Q: The target is a DUF223 domain-containing protein from malvids, possibly a single domain of it.

Target sequence: MSPEESDKLLESMFGREDWEFERIICNADLDQKGDIIVLVDEVKKYIAPGLKKKEVQDLENGKPIDILLFDEDFKAFYKLKLNFSRPYFLLCDTTLFYDNKKLTVGRRLGFRYEPCFAMLVVKSLN

Starting minibinder: MEPIVIASNFSPEEAEELRIFFEIYEQMRELVREIRKLRKESGSGSGSESKASFLLSIIKHLKDRVVKIADFLLSN

Folding the sequences together gives this model.
């Protein structure tokens, strides 16, 4: 296998080493008890390419899919739902994550998607 | 290695699988880092390419296990 073919394979299995997208926590996030907004372009670029065909179909049909969240700071796992809620996607079932992470306004969160783990990884960047 | 924190809405069976899942995740991330390090050095010798190919084969086997665990964790 050439180095180029192996790099493509590794990229298909893991997220990039950099954080792929970010979210800055605002008052609205905390007041709504913590659904996390993910933009359509972010889902299309970073998450959807690693989803199974059924999961993509479910999202297109308005049915939520299950997704893991791993908090790299606390080494903590959560089971969330990803759902399309026009005009964006929402990560739902986030109450435990918010309670444990103790997020405040201005906290910058970095995310990357790990396709073979069906998992978003999150870390505080500030 | 620090113990993982597992949200209370996972079952005991899911929690045990998550511990295995995390061990594999950490191992695969370390293997990827090692492959990338070896490839940064690959212009200096064939031994680096042979070792990188061996590590990649380990990653392929671990992927099969992790995909099955992810399916179990997300089947409900």
């Amino acid at each position: 296998m050439s180095p180029e073919e192996s790099d493509k394979l590794l990229e298909s299995m893991f997220g990039r080493e950099d954080w792929e997208f970010e979210r800055i926590i605002c008052n609205a996030d905390l007041d709504q008890k913590g659904d996390i907004i993910v933009l359509v372009d972010e889902v299309k670029k970073y998450i959807a390419p690693g989803l199974k065909k059924k999961e993509v179909q479910d999202l297109e049909n308005g049915k939520p899919i299950d997704i893991l969240l791993f908090d790299e700071d606390f080494k903590a796992f959560y089971k969330l739902k990803l759902n399309f809620s026009r005009p964006y996607f929402l990560l739902c079932d986030t109450t435990l994550f918010y309670d444990n992470k103790k997020l405040t306004v201005g906290r910058r969160l970095g995310f990357r998607y790990e396709p073979c783990f069906a998992m978003l990884v999150v870390k505080s960047l500030n | 290695m620090e113990p993982i924190v597992i949200a209370s809405n996972f079952s005991p069976e899911e929690a045990e699988e998550l511990r295995i899942f995390f061990e594999i995740y950490e191992q695969m991330r370390e293997l990827v880092r090692e492959i990338r390090k070896l490839r940064k050095e690959s212009g200096s010798g064939s031994g680096s390419e042979s070792k990188a190919s061996f590590l990649l084969s380990i990653i392929k086997h671990l992927k099969d296990r992790v995909v099955k665990i992810a399916d179990f964790l997300l089947s409900n």

A: All structures and binding changes here come from computed predictions, not measurements.

Q: The first candidate is Ile4Asn + Val5Leu + Phe21Leu + Ile59Leu. Binder Ile4 touches target Lys75 and Phe77, and Val5 makes backbone hydrogen bonds to both. Phe21 meets target Leu68, Phe77 and Phe117, while Ile59 meets Leu10, Met13 and Phe14. Could these mutations weaken the interaction?

A: Unlikely; they should strengthen it, so this becomes the parent. Leu5 loses the backbone bonds, but Asn4 makes one to target Lys75. Leu21 keeps both phenylalanines, Leu59 meets Leu9 and Met13, and binder Tyr25 gains target Phe14 and Glu72. The helices may seat better, though no single mutation can be credited.

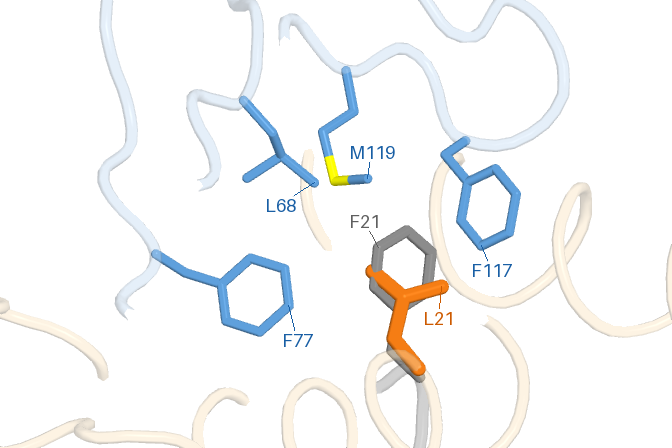
Phe21Leu near target Leu68, Phe77, Phe117 and Met119, with the old side chain gray, the new one orange and target residues blue. Only one of the repeated predictions is pictured each time, with dashes for its possible hydrogen bonds; some don't hold up in repeat predictions, and the text doesn't count them.

Q: In the binder, Ile6 has no stable contact and Val67 grazes target Cys116. Does Ile6Pro + Val67Glu qualify as an improvement?

A: It doesn't; predicted binding goes down. Pro6 reaches target Tyr78 and Glu67 rests against Cys116, so the contacts don't explain the drop.

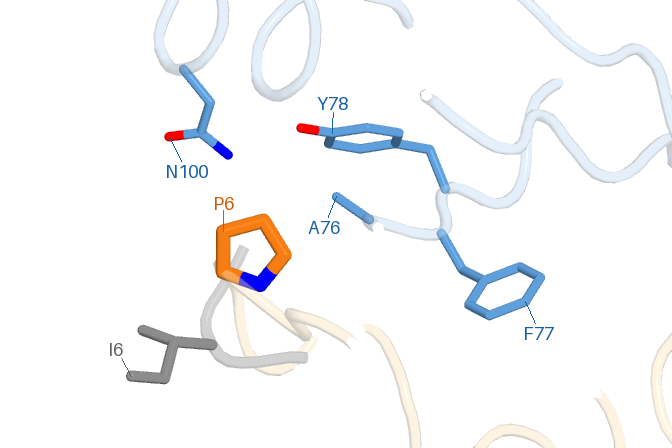
Ile6Pro beside target Ala76, Phe77, Tyr78 and Asn100.

Q: Is Glu2Lys + Leu5Ala + Ser8Glu + Asp71Ser harmful or helpful? The first three binder residues only brush target Lys75, Phe77 or Leu96, while Asp71 forms a salt bridge with Lys52.

A: Harmful, by prediction. Lys2 and Ala5 have no lasting contact, Glu8 skims target Leu96, and Ser71 cannot keep the salt bridge, which may be part of the cost.

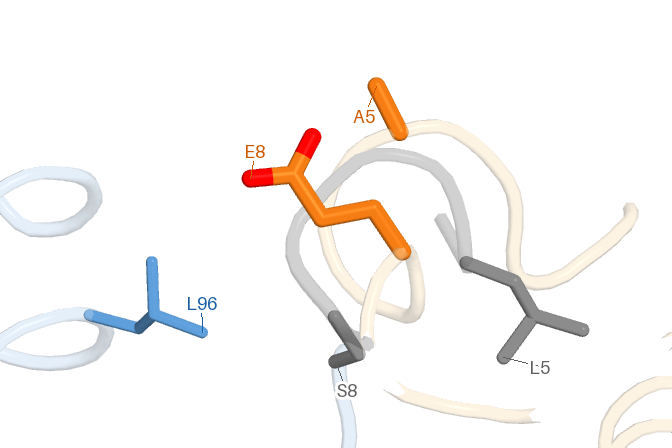
Leu5Ala and Ser8Glu near target Leu96, with the old binder overlaid on the new pose.

Q: Is Pro3Val + Val66Met + Leu73Asp + Leu74Asp tolerated? Binder Pro3 touches target Phe77, and Val66 touches Cys116 and Phe117. Leu73's backbone bonds to target Lys79, and Leu74 lies against Asp66, Ile67, Leu68 and Lys79.

A: No, predicted affinity falls sharply. Val3 moves to target Lys75 and Met66 keeps its partners, but Asp73 loses the backbone bond and Asp74 abandons the strand for Lys52. That salt bridge probably cannot replace leucine's nonpolar contact.

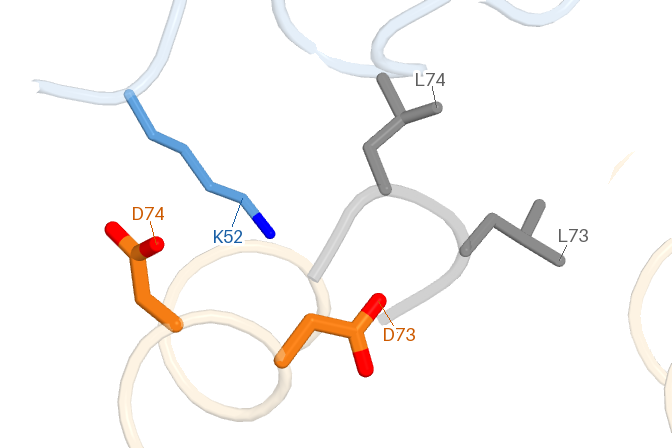
Leu74Asp and Leu73Asp near target Lys52, with the old binder overlaid on the new pose.

Q: Binder Arg29 touches target Phe14 and pairs with Glu72, while Lys63 lies along Leu9, Met13 and Cys116. Could Arg29Lys + Lys63Ala weaken the interaction?

A: Unlikely; it should stay similar, and the parent stands. Lys29 preserves the charge and both contacts. Ala63 hardly reaches its neighbors, suggesting that a long side chain there is dispensable.

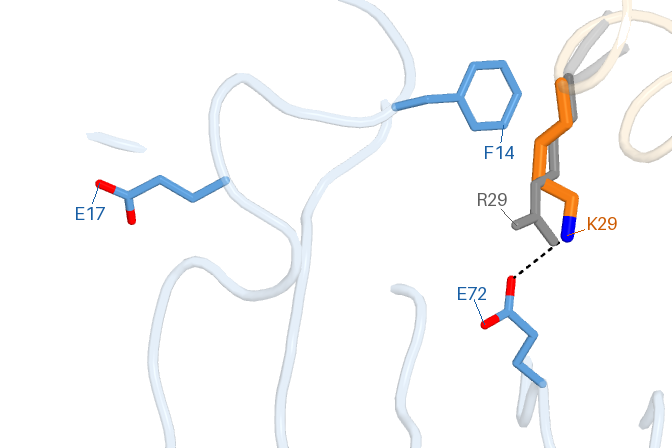
Arg29Lys with target Phe14, Glu17 and Glu72.

Q: Does Glu2Arg + Asn4Asp + Leu21Glu + Phe22Trp earn a place? Binder Glu2 grazes target Lys75 and Asn4 bonds to its backbone. Leu21 meets target Phe77 and Phe117, and Phe22 meets Phe70, Lys75 and Phe77.

A: It doesn't; computed binding drops steeply. Arg2 has no stable partner, Asp4 loses the backbone bond, Glu21 loses target Phe77 and Trp22 loses Lys75. Placing a carboxylate against an aromatic patch is a plausible cause.

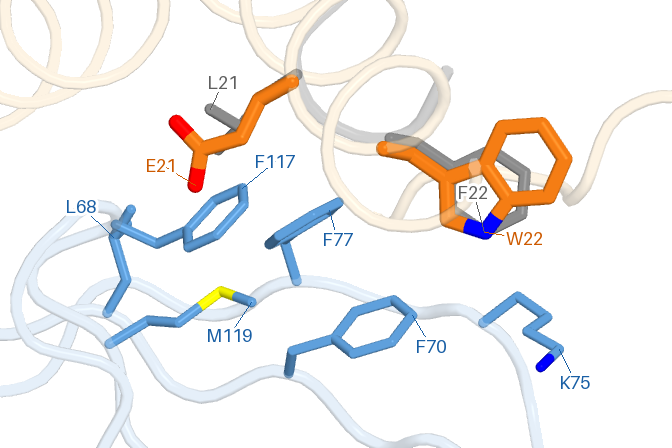
Phe22Trp and Leu21Glu among target Leu68, Phe70, Lys75, Phe77, Phe117 and Met119.

Q: Binder Tyr25 touches target Phe14, Phe70, Phe117 and Met119 and hydrogen-bonds to Glu72 and Arg112. Leu74 sits on the strand around target Ile67. Does Tyr25Leu + Leu74Lys help or harm?

A: It is predicted to do considerable harm. Leu25 retains only target Phe117 and Met119, lacking tyrosine's reach and hydroxyl. Lys74 pairs with target Glu55 but keeps just Leu68 of its old neighbors. Either loss could matter.

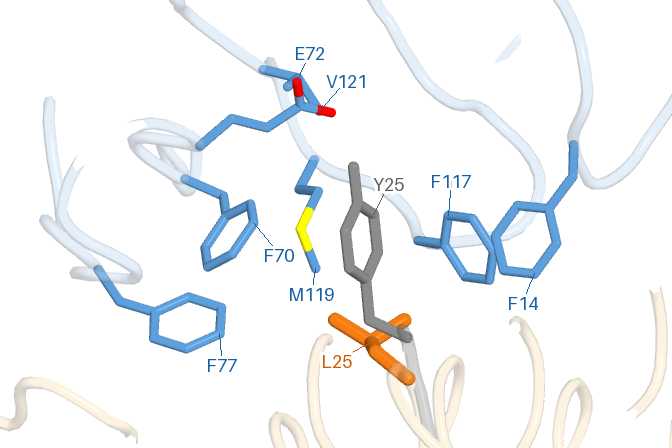
Tyr25Leu among target Phe14, Phe70, Glu72, Phe77, Phe117, Met119 and Val121.

Q: Is Leu18Ile + Tyr25Thr + Arg39Lys + Ala70Ile tolerated? Besides Tyr25's aromatic and polar contacts, binder Leu18 touches target Phe77, Arg39 engages Asp7 and Leu10, and Ala70 touches Phe117.

A: No, modelled affinity is much lower. Ile18, Lys39 and Ile70 keep those partners, with Ile70 adding target Leu68, but Thr25 reaches only Phe14. Losing tyrosine is the likeliest cause, though crowding by Ile70 is possible.

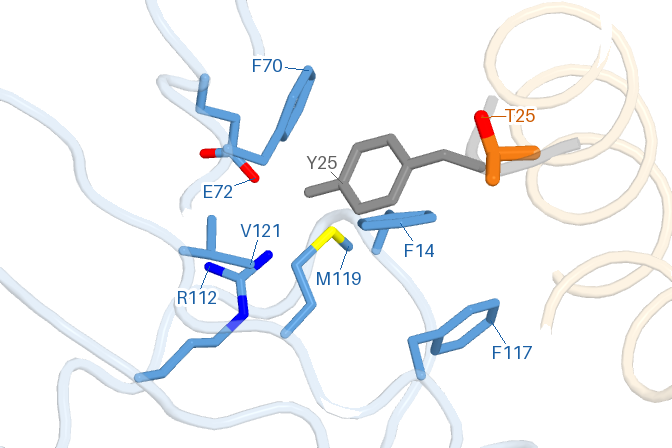
Tyr25Thr among target Phe14, Phe70, Glu72, Arg112, Phe117, Met119 and Val121.

Q: Could Lys63Phe + Leu73Val weaken the interaction? Binder Lys63 spans target Leu9, Met13 and Cys116, and Leu73's backbone bonds to Lys79.

A: Yes, it likely weakens it greatly. Phe63 holds only target Cys116, Val73 keeps the bond, and binder Arg29 ends up near the like-charged target Arg112. Since alanine was tolerated at 63, lost contact alone seems insufficient; the ring may fit badly, or valine may unsettle the helix.

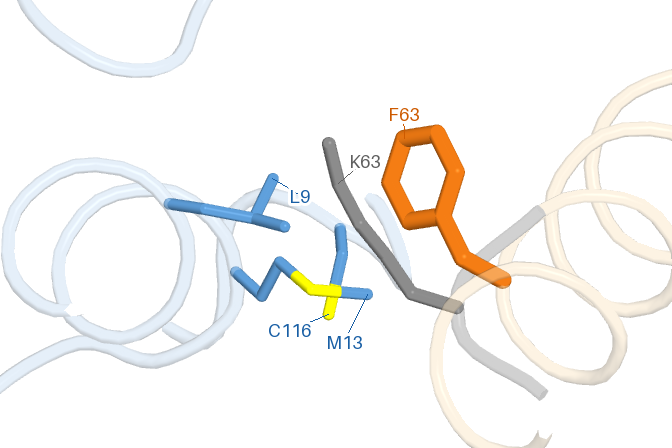
Lys63Phe beside target Leu9, Met13 and Cys116.

Q: Binder Leu18 touches target Phe77, and Met28 touches Met13, Phe14 and Phe117. Does Leu18Phe + Met28Ser qualify as an improvement?

A: It qualifies; predicted binding goes up, making this the parent. Phe18 spans target Leu68, Phe77 and Lys79, and binder Glu14 regains a salt bridge with Lys79. Ser28 touches only target Phe14. The ring plausibly covers the sheet better, but neither mutation is tested alone.

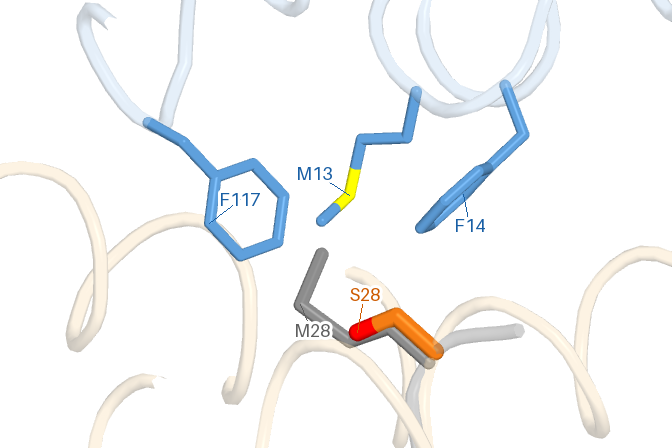
Met28Ser near target Met13, Phe14 and Phe117.

Q: Is Pro3Thr + Leu56Ala harmful or helpful? Binder Pro3 skims target Lys75, and Leu56 rests on Ser6 and Leu10.

A: Very harmful in the prediction. Thr3 has no stable contact, Ala56 scarcely reaches the target's first helix, and binder Arg29 loses target Glu72. Alanine may be too small to brace that helix.

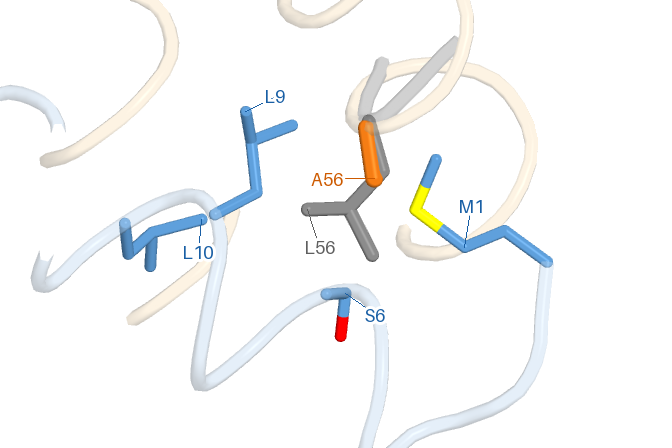
Leu56Ala near target Met1, Ser6, Leu9 and Leu10.

Q: Is Arg29Lys + Val66Ala tolerated? Binder Arg29 engages target Phe14 and Glu72, and Val66 meets Cys116 and Phe117.

A: Yes, with predicted affinity about unchanged, so the parent stays. Lys29 again keeps both partners, despite nearing target Lys75. Ala66 retains Phe117, which may be enough.

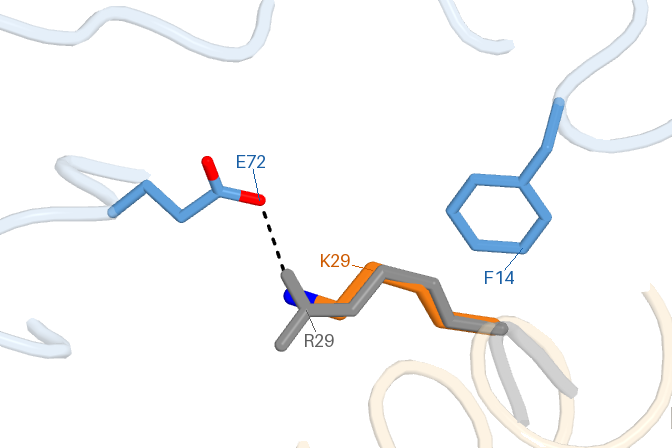
Arg29Lys with target Phe14 and Glu72.

Q: Binder Arg36 bonds to target Phe14's backbone and pairs with Glu17, while Ala70 touches Phe117. Could Arg36Lys + Ala70Ser weaken the interaction?

A: Unlikely; it should stay similar, leaving the parent in place. Lys36 gives up both polar links, while Ser70 adds a hydrogen bond to target Phe117's backbone. The effects may cancel, or both may be small.

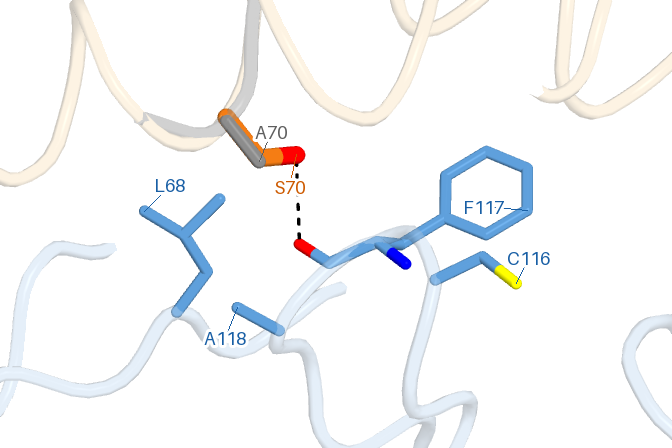
Ala70Ser near target Leu68, Cys116, Phe117 and Ala118.

Q: Does Pro3Ala + Leu21Phe + Phe22Leu + Leu59Tyr earn a place? Binder Pro3 grazes target Lys75, Leu21 meets Phe77 and Phe117, Phe22 meets Phe70, Lys75 and Phe77, and Leu59 meets Leu9 and Met13.

A: It doesn't; predicted binding falls a long way. Ala3 loses contact and Leu22 keeps its neighbors, while Phe21 adds target Leu68 and Tyr59 adds Leu10 and Phe14. The added bulk may shift the binder, whose Asn4 loses its backbone bond to target Lys75.

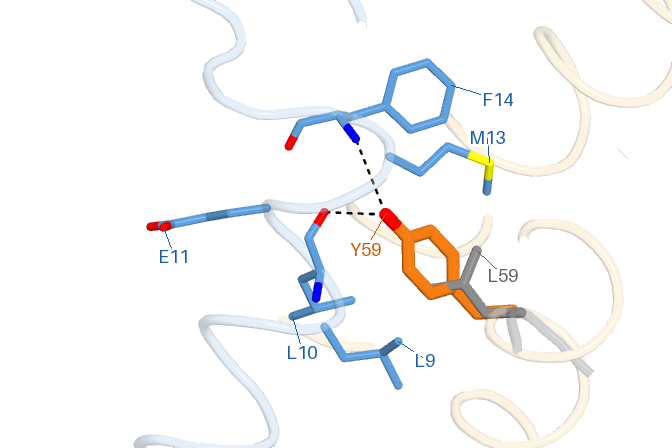
Leu59Tyr among target Leu9, Leu10, Glu11, Met13 and Phe14.

Q: Does Asn4Met + Lys60Asp + Val67Tyr + Asp71Trp help or harm? Binder Asn4 engages target Lys75 and Ala76, Lys60 touches Leu9, Val67 touches Cys116, and Asp71 pairs with Lys52.

A: It is expected to harm. Met4 keeps the backbone bond, Asp60 shifts to target Met1, and Tyr67 shifts to Lys52. Trp71 forfeits the salt bridge, as serine did, which may contribute.

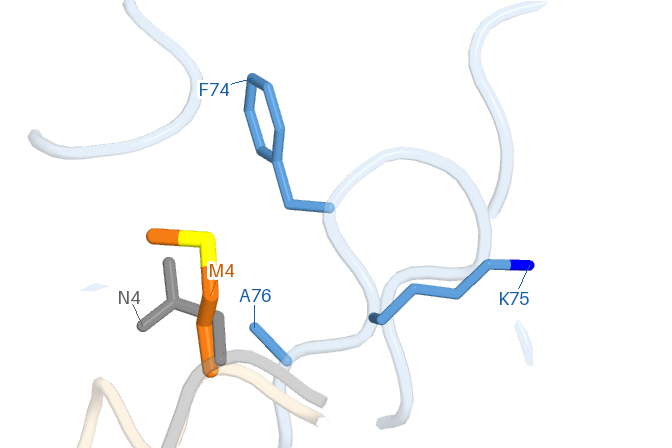
Asn4Met beside target Phe74, Lys75 and Ala76.

Q: Is Phe18Met + Glu26Gln + Arg29Asp + Arg36Gln tolerated? Binder Phe18 covers target Leu68, Phe77 and Lys79, and Glu26 brushes Lys75. Both arginines contact target Phe14, pairing with Glu72 and Glu17 respectively.

A: No, much of the predicted affinity is lost. Met18 keeps only target Phe77, Asp29 keeps only Phe14, and both glutamines lack stable contacts. Reduced coverage and broken salt bridges probably add up.

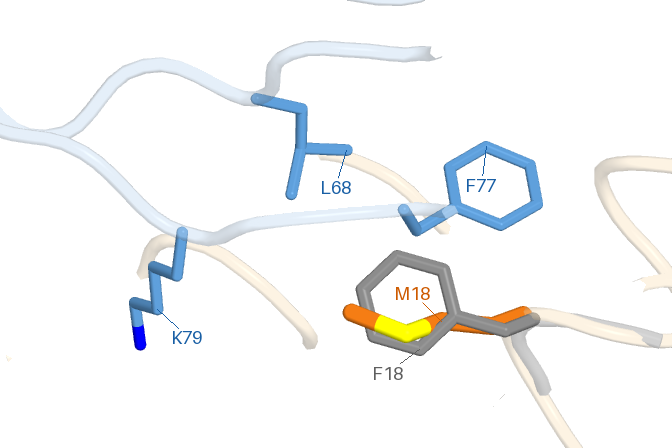
Phe18Met near target Leu68, Phe77 and Lys79.

Q: Could Arg29Ile + Arg36Thr, replacing those same partners of target Glu72 and Glu17, weaken the interaction?

A: Yes, it likely weakens it. Ile29 still touches target Phe14, but Thr36 loses contact and both salt bridges vanish. With lysine tolerated at each position, positive charge here seems useful.

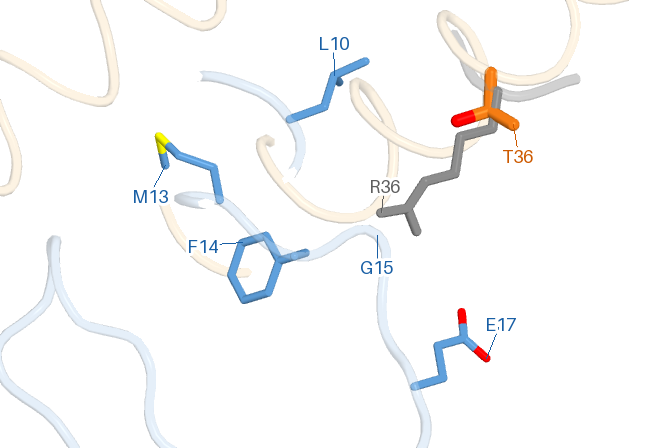
Arg36Thr near target Leu10, Met13, Phe14, Gly15 and Glu17.

Q: Which design comes out best?

A: The one carrying Ile4Asn + Val5Leu + Leu18Phe + Phe21Leu + Met28Ser + Ile59Leu, whose interface is confidently predicted.

Final sequence: MEPNLIASNFSPEEAEEFRILFEIYEQSRELVREIRKLRKESGSGSGSESKASFLLSILKHLKDRVVKIADFLLSN

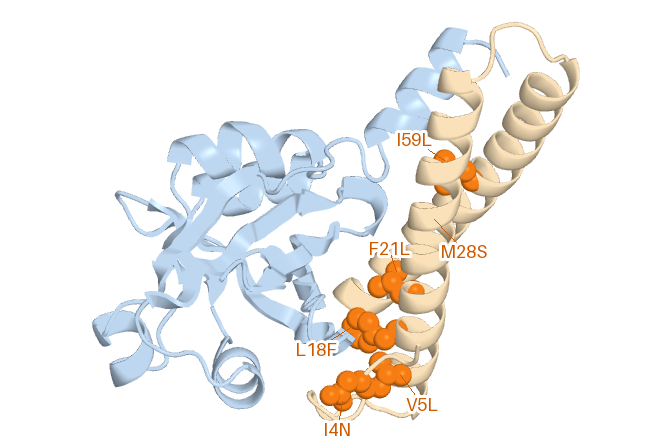
The final complex, with the target pale blue, the binder pale orange and side chains differing from the start as orange spheres.

Q: What does this target want from a binder?

A: With mutations tested only in groups, the predictions favor nonpolar coverage of target Leu68, Phe70, Phe77 and Phe117 by binder Phe18, Leu21 and Phe22, alongside Tyr25, which supplies both a ring and hydrogen bonds. They favor leucines at binder 56 and 59 against the target's first helix, and at 74 against the strand around Ile67.

Around the edge, they favor positive side chains at binder 29, 36 and 39, facing target Glu72, Glu17 and Asp7, and acidic ones at 14 and 71, facing Lys79 and Lys52. Binder positions 28, 63, 66 and 70 accept small residues. The predictions argue against charges at 21 or 74, shrinking 25 or 56, aromatic bulk at 59 or 63, and removing the positive charges at 29 and 36 together.